# Tuning an antibody against a HigA antitoxin

The antibody studied here covers a patch on a HigA family addiction module antitoxin from Thalassospira, where a short loop joins two helices. The patch mixes acidic and hydrophobic side chains, with an arginine to one side.

Target sequence: MSMTARKPVSVGEMLVTEFMEPMELIQTALAEAMGVPRKHVNELCNNRRRITAETATVLARVFGNSAEFWINIQARNVLNSRLSSSANA

Starting antibody variable domains: VH: EVQLVESGGGLVQPGGSLRLSCAASGFTFSEGYYHWVRQAPGKGLEWVARIDPEFGRTRYADSVKGRFTISADTSKNTAYLQMNSLRAEDTAVYYCARTFLDPSNINQFKAYWGQGTLVTVSS VL: DIQMTQSPSSLSASVGDRVTITCRASQDIYSFDKNQLAWYQQKPGKAPKLLIYWASNLQSGVPSRFSGSGSGTDFTLTISSLQPEDFATYYCQQRYSLPYTFGQGTKVEIK

Co-folded model of the target and the binder:
């Protein structure tokens, strides 16, 4: 299985490397576009805040993709974390 | 007033090293994307490297990968380009540029450029 | 890498002329609902100046005689009525993917 060498990309890593960097979108500008405090964006970028359906919808509107895109990234990371913990037990 | 001032250029022999500085003023240094772009005498523009000081992520052109290192010191509001193993083809004016989407109007893209610093690699 | 090809390499025109410069990308450069193309003006001994971003958006402070158009792979910069201060070299740049590549430049000379 090709996944044996790699863990899934986090929400924060995806947000920063695949969206913000290519668009040269700074955190303050993303916060303005989302209608949230800069601290909220910083927490998303650093994986210190889980996304809600509302946050996923707002991200999808800002970036022109789907809320499911963001939710699925988070879900894959949650599952990977639980599978890794089970393997250690 | 937003300003980018490059320094550190000069004459260096092939195989030598040089460190360029890009001192920033008039804005919050940690927010933005900082680039080095070079222009050989009489030639066009070539993008060299980019750093995001907030996250420290760096990207390089293949022509300089492994030889050049871009970095930033937020306490000094300065971006750097460490150039090692210099070659004659690295001779150019090196520009620092800052780019970002304007937080007050995200339909506006901003680009600020310094004046450039000349690097000459010659025996 | 995405190659950017400008045409012509140079041109001479009179004050008041309409000038058109083209730029062709080696692949589609559309992402995030924008054509990821910028146009720069560079005068001798000076840094480049951003004129147009996202193919058609005029940068603040740039005269309205400058305009950009095109999509996908084919882009055009137009100067509707050339002025003496427009004597410069013009570069397109794709900002779709790294490395951000520039066209070879178009030198505009005033007759």
């Amino acid at each position: 299985m090709s996944m044996t060498a790699r863990k899934p990309v986090s929400v924060g890593e995806m947000l920063v490397t695949e969206f913000m960097e290519p668009m040269e979108l700074i955190q303050t500008a993303l916060a303005e576009a989302m209608g949230v405090p800069r601290k909220h964006v910083n927490e998303l970028c650093n994986n210190r805040r889980r996304i809600t359906a509302e946050t996923a919808t707002v991200l999808a509107r800002v970036f022109g993709n789907s809320a499911e895109f963001w939710i699925n990234i988070q879900a894959r990371n949650v599952l990977n974390s639980r599978l890794s913990s089970s393997a250690n037990a | 007033e937003v300003q980018l001032v490059e320094s550190g250029g000069g004459l260096v022999q092939p195989g030598g090293s040089l460190r360029l500085s890009c001192a920033a003023s008039g804005f919050t240094f940690s927010e933005g994307y900082y680039h080095w772009v070079r222009q050989a005498p009489g030639k066009g523009l070539e993008w060299v490297a980019r750093i995001d000081p907030e996250f420290g992520r760096t990207r390089y052109a293949d022509s300089v990968k492994g030889r050049f290192t871009i970095s930033a010191d937020t306490s000094k509001n300065t971006a750097y380009l460490q150039m090692n193993s210099l070659r004659a083809e690295d001779t150019a004016v090196y520009y620092c540029a800052r780019t970002f989407l304007d937080p007050s109007n995200i339909n506006q893209f901003k680009a600020y450029w310094g004046q450039g610093t000349l690097v000459t690699v010659s025996s | 890498d995405i190659q950017m090809t400008q045409s012509p390499s140079s041109l001479s025109a009179s004050v008041g002329d309409r000038v058109t410069i083209t730029c062709r990308a080696s692949q589609d450069i559309y992402s995030f609902d924008k054509n990821q193309l910028a146009w720069y003006q560079q005068k001798p001994g000076k840094a480049p100046k951003l004129l147009i971003y996202w193919a058609s958006n005029l940068q603040s402070g740039v005269p309205s005689r400058f305009s950009g158009s095109g999509s996908g792979t084919d882009f055009t910069l137009t100067i509707s009525s050339l002025q003496p201060e427009d004597f410069a070299t013009y570069y397109c740049q794709q900002r779709y993917s790294l490395p951000y590549t520039f066209g070879q430049g178009t030198k505009v000379e005033i007759k």

Antibody residues carry the label HC (heavy chain) or LC (light chain), and unlabelled residues belong to the target. Numbering is sequential along each chain. All structures and effects come from computer modelling, and none is measured. Each mutant is built on, and compared with, the current lead, meaning the best design so far.

## 1. HC Tyr33Phe / LC Tyr100Arg

HC Tyr33 lies against target Glu21 and Glu24 and hydrogen-bonds to the Leu25 backbone. LC Tyr100 only grazes the two glutamates. Is this mutant expected to keep, gain or lose binding?

Result: It is predicted to gain binding and becomes the current lead.

LC Arg100 forms a salt bridge with Glu24. HC Phe33 gives up the hydrogen bond but adds contact with Ile26. Pairing the acidic loop with a positive charge plausibly helps, though either mutation could be responsible.

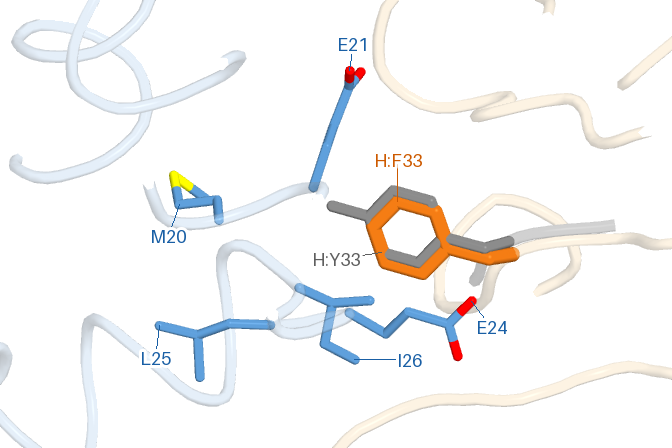
HC Tyr33Phe near target Glu21, Glu24, Leu25 and Ile26, with the old side chain gray, the new one orange and target residues blue. These views use one predicted model apiece and draw its polar contacts as dashes; the description keeps to bonds found in a majority of the models.

## 2. HC Phe55Val/Phe100His

HC Phe55, in CDR-H2, rests on Val16, Gln27 and Cys45. HC Phe100, in CDR-H3, brushes Glu24 and Ile26. Should we expect a boost in binding?

Result: No, expect a decline.

HC Val55 just reaches Gln27, and HC His100 makes no lasting contact. Giving up packing with no new bond from either residue may explain the drop.

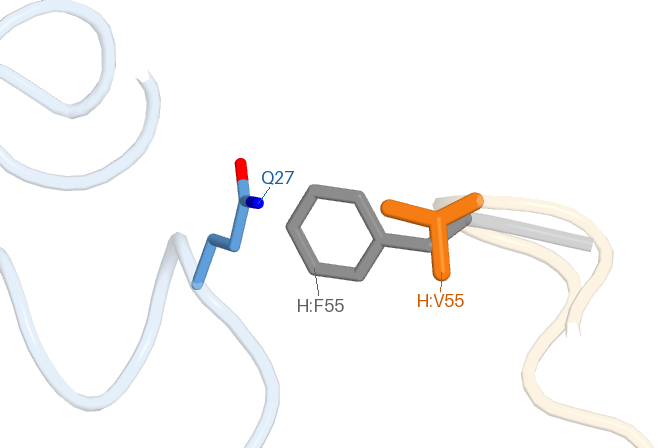
HC Phe55Val beside target Gln27, with the old binder laid onto the new pose.

## 3. HC Arg50Lys/Thr99Ala/Phe100Ala

HC Arg50 forms a salt bridge with Glu21, HC Thr99 hydrogen-bonds to Glu24, and HC Phe100 lightly touches the loop. Would these mutations compromise the antibody's hold?

Result: Yes, the predicted hold is far weaker.

HC Lys50 keeps the salt bridge and HC Ala100 skims Glu24. HC Ala99 sits against Glu24 with no hydroxyl to offer, and a carboxylate deprived of a partner is one plausible cost.

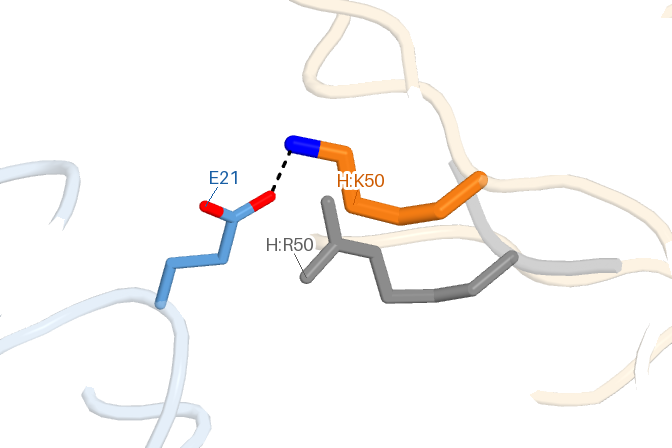
HC Arg50Lys beside target Glu21.

## 4. HC Phe55Met / LC Phe32Val

HC Phe55 contacts Val16, Gln27 and Cys45, while LC Phe32, in CDR-L1, covers Phe19, Pro22 and Met23. Does this mutant enhance binding?

Result: No, modelled binding is diminished.

HC Met55 retains Val16 and Cys45, and LC Val32 touches Met23 and Phe63. Nearby, HC Arg57 stops packing against Thr17 and Glu21. These scattered changes point to no single cause.

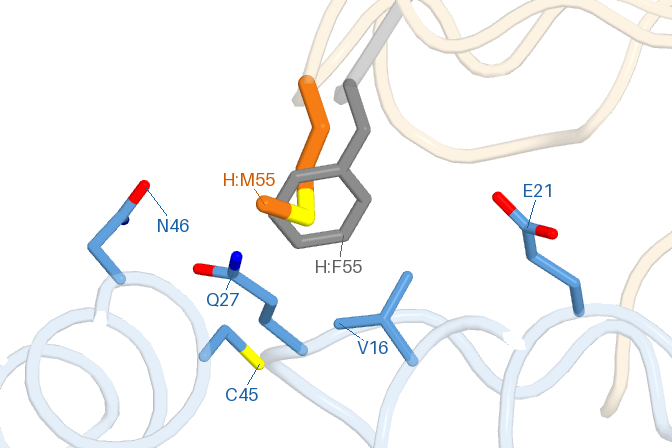
HC Phe55Met among target Val16, Glu21, Gln27, Cys45 and Asn46.

## 5. HC Phe100Pro / LC Arg95Tyr

HC Phe100 has only glancing contacts with Glu24 and Ile26, while LC Arg95, in CDR-L3, forms a salt bridge with Glu24. Is this mutant predicted to be the better binder?

Result: No, it is predicted to be far worse.

The model cannot place the antibody reliably, so there are no new contacts to read. Tyrosine removes a charge partner for Glu24, and proline may distort CDR-H3.

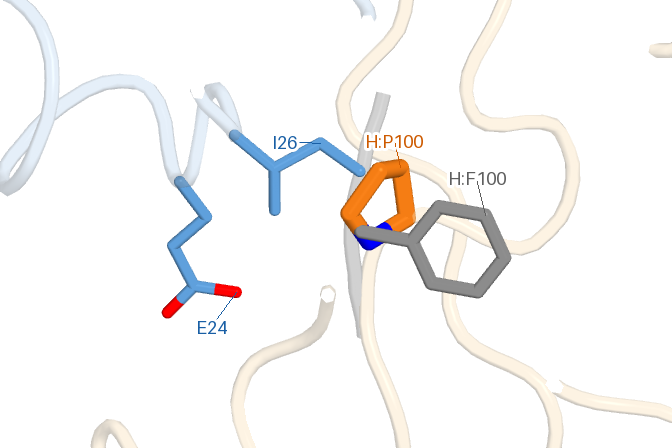
HC Phe100Pro with target Glu24 and Ile26.

## 6. HC Gly32Ala/Phe55Tyr

HC Gly32, in CDR-H1, just meets Ile26, and HC Phe55 sits on Val16, Gln27 and Cys45. Is binding likely to hold, rise or fall?

Result: It is predicted to fall sharply.

HC Ala32 still grazes Ile26, while HC Tyr55 keeps only Val16. The added hydroxyl may fit poorly, or CDR-H1 may need a backbone shape that glycine adopts more easily.

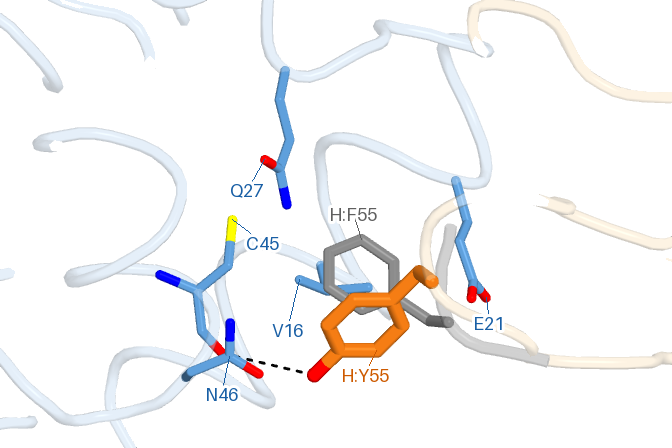
HC Phe55Tyr among target Val16, Glu21, Gln27, Cys45 and Asn46.

## 7. HC Glu31Asp/Leu101Pro

HC Glu31 leans on Ile26 and hydrogen-bonds to Thr28. HC Leu101 contacts Met23 and Leu25, and its backbone hydrogen-bonds to that of Glu24. Can we expect tighter binding?

Result: No, looser binding is expected.

The antibody shifts position, HC Asp31 loses steady contact, and HC Pro101 rests on Ile26. Proline has no amide hydrogen and restricts the backbone, which may be why the bond to Glu24 disappears.

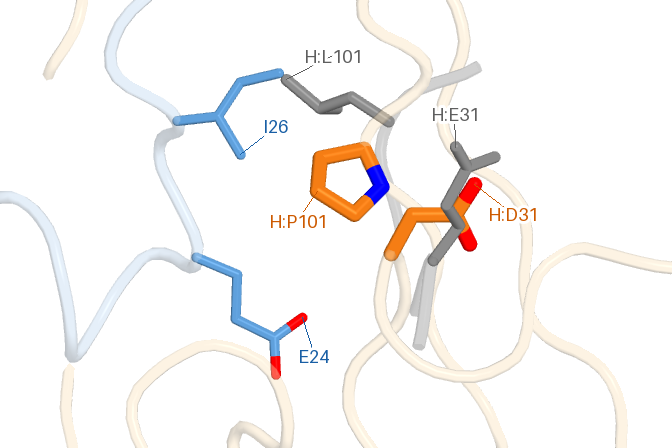
HC Leu101Pro and HC Glu31Asp near target Glu24 and Ile26, with the old binder laid onto the new pose.

## 8. HC Asp52Ser/Phe109Leu

HC Asp52 presses against Glu21, putting two negative charges close together. HC Phe109 skims Glu24. Would this pair weaken the hold on the target?

Result: Unlikely; the hold is predicted to tighten, and this becomes the current lead.

HC Ser52 only brushes Glu21, and HC Leu109 has no lasting contact. HC Arg50 gains a hydrogen bond to the Glu21 backbone, and HC Glu31 a salt bridge with Arg38. Relief of charge repulsion is a likely reason, although the serine is not tested alone.

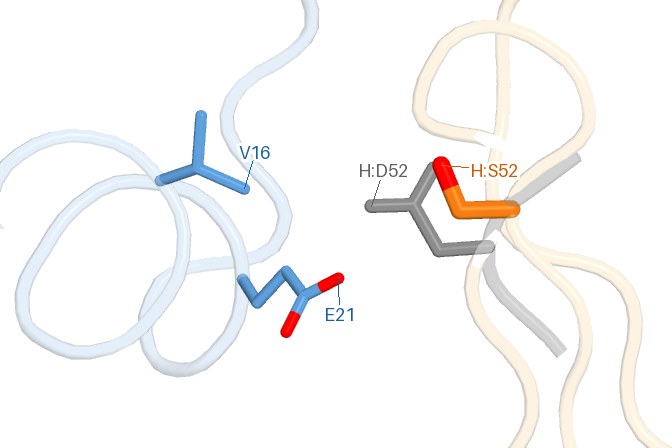
HC Asp52Ser near target Val16 and Glu21.

## 9. HC Thr99Tyr/Ile106Tyr

HC Thr99 hydrogen-bonds to Glu24, and HC Ile106 nestles against Leu25 and Ala29. Is binding enhanced by the two tyrosines?

Result: No, it is predicted to diminish.

HC Tyr99 contacts Glu24 without the hydrogen bond, and HC Tyr106 touches Ala33 in place of Leu25 and Ala29. The rings may be too bulky to reproduce what the compact residues do.

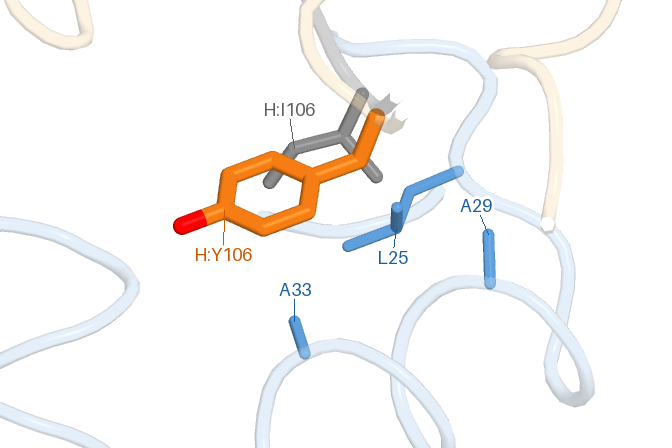
HC Ile106Tyr near target Leu25, Ala29 and Ala33.

## 10. HC Glu31Asp/Gly56Ser / LC Phe32Leu

HC Glu31 engages Ile26, Thr28 and Arg38. HC Gly56 has no steady contact, and LC Phe32 covers Phe19, Pro22 and Met23. Does the model make this the better binder?

Result: No, it predicts a worse one.

The shorter HC Asp31 keeps Ile26 and Thr28 but loses the Arg38 salt bridge. LC Leu32 loses Pro22, and HC Ser56 stays clear of the target. These modest changes leave the cause uncertain.

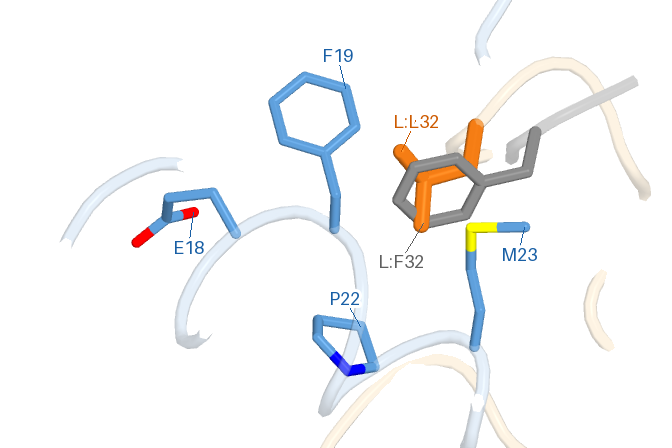
LC Phe32Leu near target Glu18, Phe19, Pro22 and Met23.

## 11. HC Phe100Glu/Leu101Arg / LC Phe32Asp

HC Phe100 rests on Ile26, HC Leu101 lies along Met23, Glu24 and Leu25, and LC Phe32 covers Phe19, Pro22 and Met23. Will three new charges keep, raise or lower predicted binding?

Result: It stays about the same, and the current lead stands.

HC Glu100 still touches Ile26, while LC Asp32 keeps only Met23. HC Arg101 preserves leucine's packing and backbone bond and adds a hydrogen bond to the Met23 backbone. Long charged side chains can apparently supply the packing here, though gains may be masking losses.

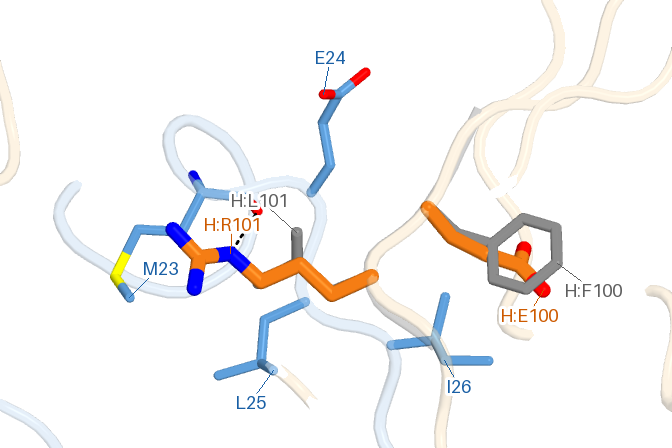
HC Leu101Arg and HC Phe100Glu along target Met23, Glu24, Leu25 and Ile26.

## 12. HC Phe55Ser/Asp102Ser / LC Gln59Glu

HC Phe55 now spans Val16, Met20, Glu21, Gln27 and Cys45. HC Asp102 grazes Ala29, and LC Gln59 makes no steady contact. Should we expect a boost?

Result: Yes, a boost is predicted, and this becomes the current lead.

HC Ser55 trades all that packing for a hydrogen bond to Glu21. HC Ser102 still grazes Ala29, LC Glu59 stays clear, and the salt bridge from HC Glu31 to Arg38 is lost. A small donor may suit Glu21 better than a ring, and losing HC Asp102 could also help near an acidic surface.

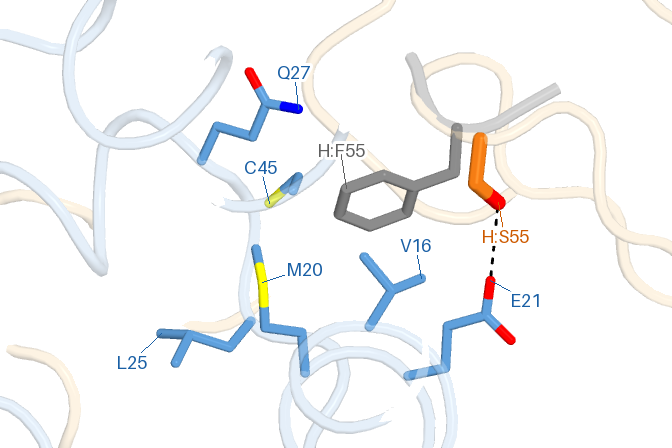
HC Phe55Ser among target Val16, Met20, Glu21, Gln27 and Cys45.

## 13. HC His35Gln/Glu54Gln/Ser55Glu

HC His35 hydrogen-bonds to Glu24, and HC Ser55 to Glu21. HC Glu54 lies against Ile26 and Gln27 and bonds to the Gln27 backbone. Would these mutations compromise the hold?

Result: Yes, severely, according to the model.

HC Gln35 keeps its bond, and HC Gln54 bonds to Gln27 and Arg38 but loses its packing. HC Glu55 contacts Val16 and bonds to Gln27. Replacing a donor to Glu21 with a like charge is a reasonable suspect.

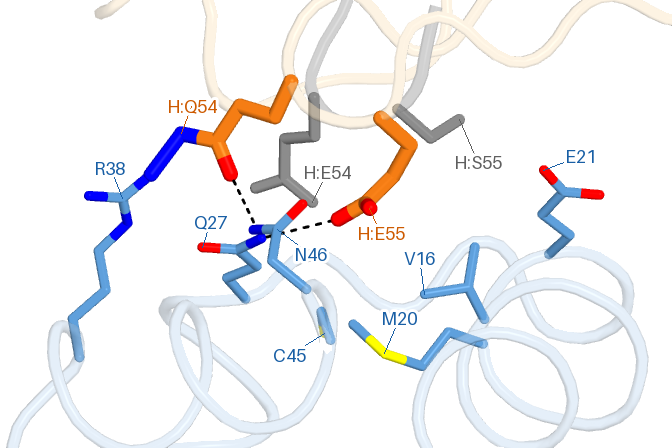
HC Glu54Gln and HC Ser55Glu near target Val16, Glu21, Gln27 and Arg38.

## 14. HC Gly32Met / LC Arg100Trp

HC Gly32 lightly touches Ile26, and LC Arg100 forms a salt bridge with Glu24. Do these larger side chains enhance binding?

Result: No, predicted binding is greatly diminished.

No trustworthy arrangement of the complex emerges. Tryptophan cannot replace the charge pairing, and methionine may crowd a position where alanine also accompanied a large drop.

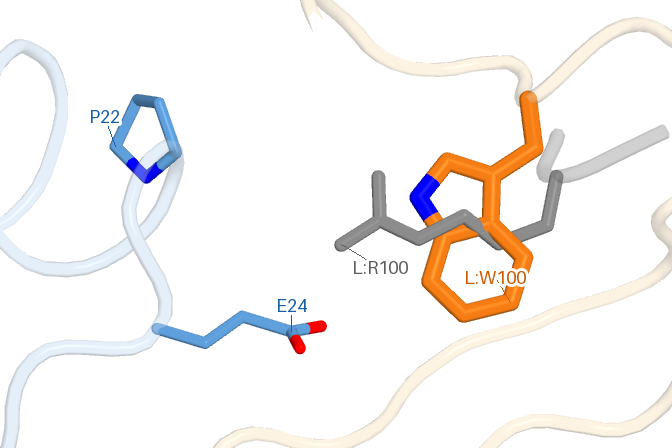
LC Arg100Trp with target Pro22 and Glu24.

## 15. HC Phe33Arg/Pro103Phe

HC Phe33 lies against Glu21, Glu24 and Ile26. HC Pro103 fits against Ile26, Thr28 and Ala29. Is this mutant predicted to bind better?

Result: No, it is predicted to bind far worse.

HC Arg33 gains a Glu21 salt bridge and bonds to the Met20 and Leu25 backbones, but HC Phe103 only skims Ala29 and Glu32. Both positions lose Ile26, and HC Arg50 loses its bonds to Glu21 and Glu24. The new polar contacts apparently cannot repay the disrupted fit.

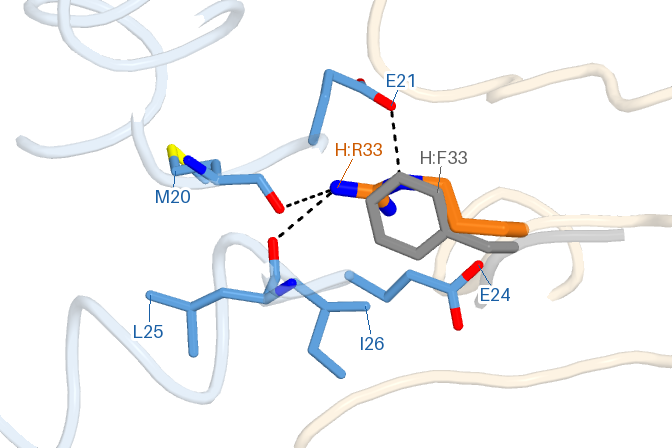
HC Phe33Arg near target Met20, Glu21, Glu24, Leu25 and Ile26.

## 16. HC Glu54Thr / LC Arg95Gln

HC Glu54 contacts Ile26 and Gln27 and bonds to the Gln27 backbone. LC Arg95 pairs with Glu24. Is this mutant expected to keep, gain or lose binding?

Result: It is likely to lose binding.

HC Thr54 only brushes Gln27 and Arg38, and LC Gln95 only brushes Pro22. Both lose a polar anchor, which the returning salt bridge from HC Glu31 to Arg38 seemingly cannot offset.

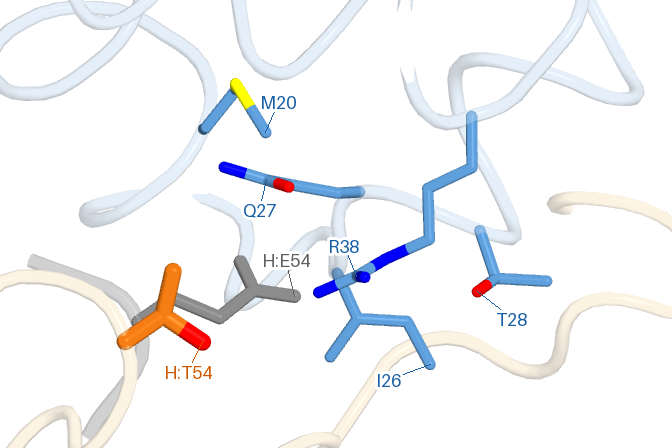
HC Glu54Thr near target Ile26, Gln27, Thr28 and Arg38.

## 17. HC Arg57Lys / LC Phe32Gly

HC Arg57 lies against Thr17 and Glu21 and forms a salt bridge with the latter. LC Phe32 covers Phe19, Pro22 and Met23. Should we expect stronger binding?

Result: No, expect essentially no change, so the current lead stays.

HC Lys57 touches Val16 and Glu21 without the salt bridge, and LC Gly32 has no steady contact. The contacts do not explain this tolerance, which suggests that neither original residue is essential.

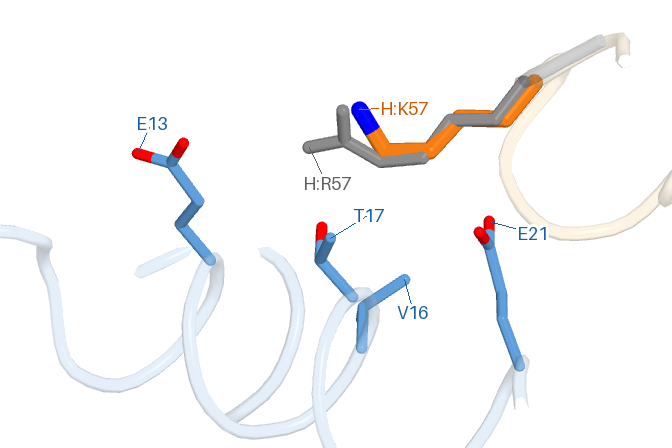
HC Arg57Lys near target Glu13, Val16, Thr17 and Glu21.

## What this target wants from a binder

The best design is mutant 12, which has a confidently modelled interface and is predicted to bind far better than the start. It carries HC Tyr33Phe/Asp52Ser/Phe55Ser/Asp102Ser/Phe109Leu and LC Gln59Glu/Tyr100Arg.

Final sequence: VH: EVQLVESGGGLVQPGGSLRLSCAASGFTFSEGFYHWVRQAPGKGLEWVARISPESGRTRYADSVKGRFTISADTSKNTAYLQMNSLRAEDTAVYYCARTFLSPSNINQLKAYWGQGTLVTVSS VL: DIQMTQSPSSLSASVGDRVTITCRASQDIYSFDKNQLAWYQQKPGKAPKLLIYWASNLESGVPSRFSGSGSGTDFTLTISSLQPEDFATYYCQQRYSLPRTFGQGTKVEIK

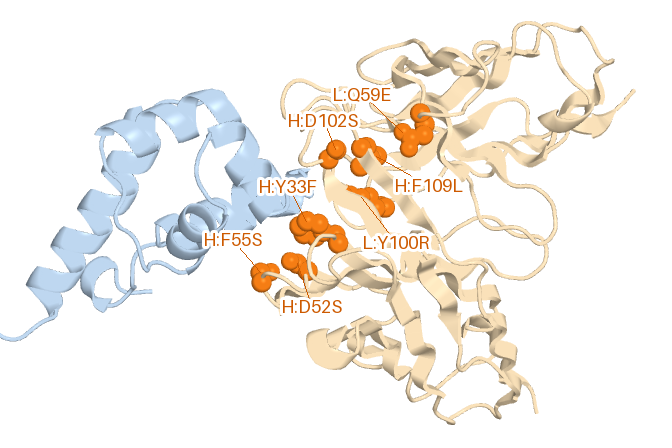
The final complex, with the target pale blue, the binder pale orange and side chains that differ from the start as orange spheres.

Every mutant combines several mutations, so lessons about single positions are inferences. The predictions favor surrounding target Glu24 with positive charges and hydrogen-bond donors: HC Arg50, LC Arg95 and LC Arg100 form salt bridges, while HC His35 and HC Thr99 add hydrogen bonds. Beside Glu21, they favor small neutral polar residues, namely HC Ser52 and HC Ser55.

Around Leu25, Ile26 and Ala29, they favor the close hydrophobic fit of HC Phe33, HC Pro103 and HC Ile106, with the reach of HC Glu31 and HC Glu54 to bond to Thr28 and Gln27. HC position 101 accepts leucine or arginine, both of which keep the backbone bond to Glu24. LC position 32 and HC position 57 appear more forgiving.

The predictions argue against acids next to Glu21, removing partners of Glu24, enlarging HC Gly32, putting proline at HC position 101, and placing bulky rings at HC positions 99, 103 or 106.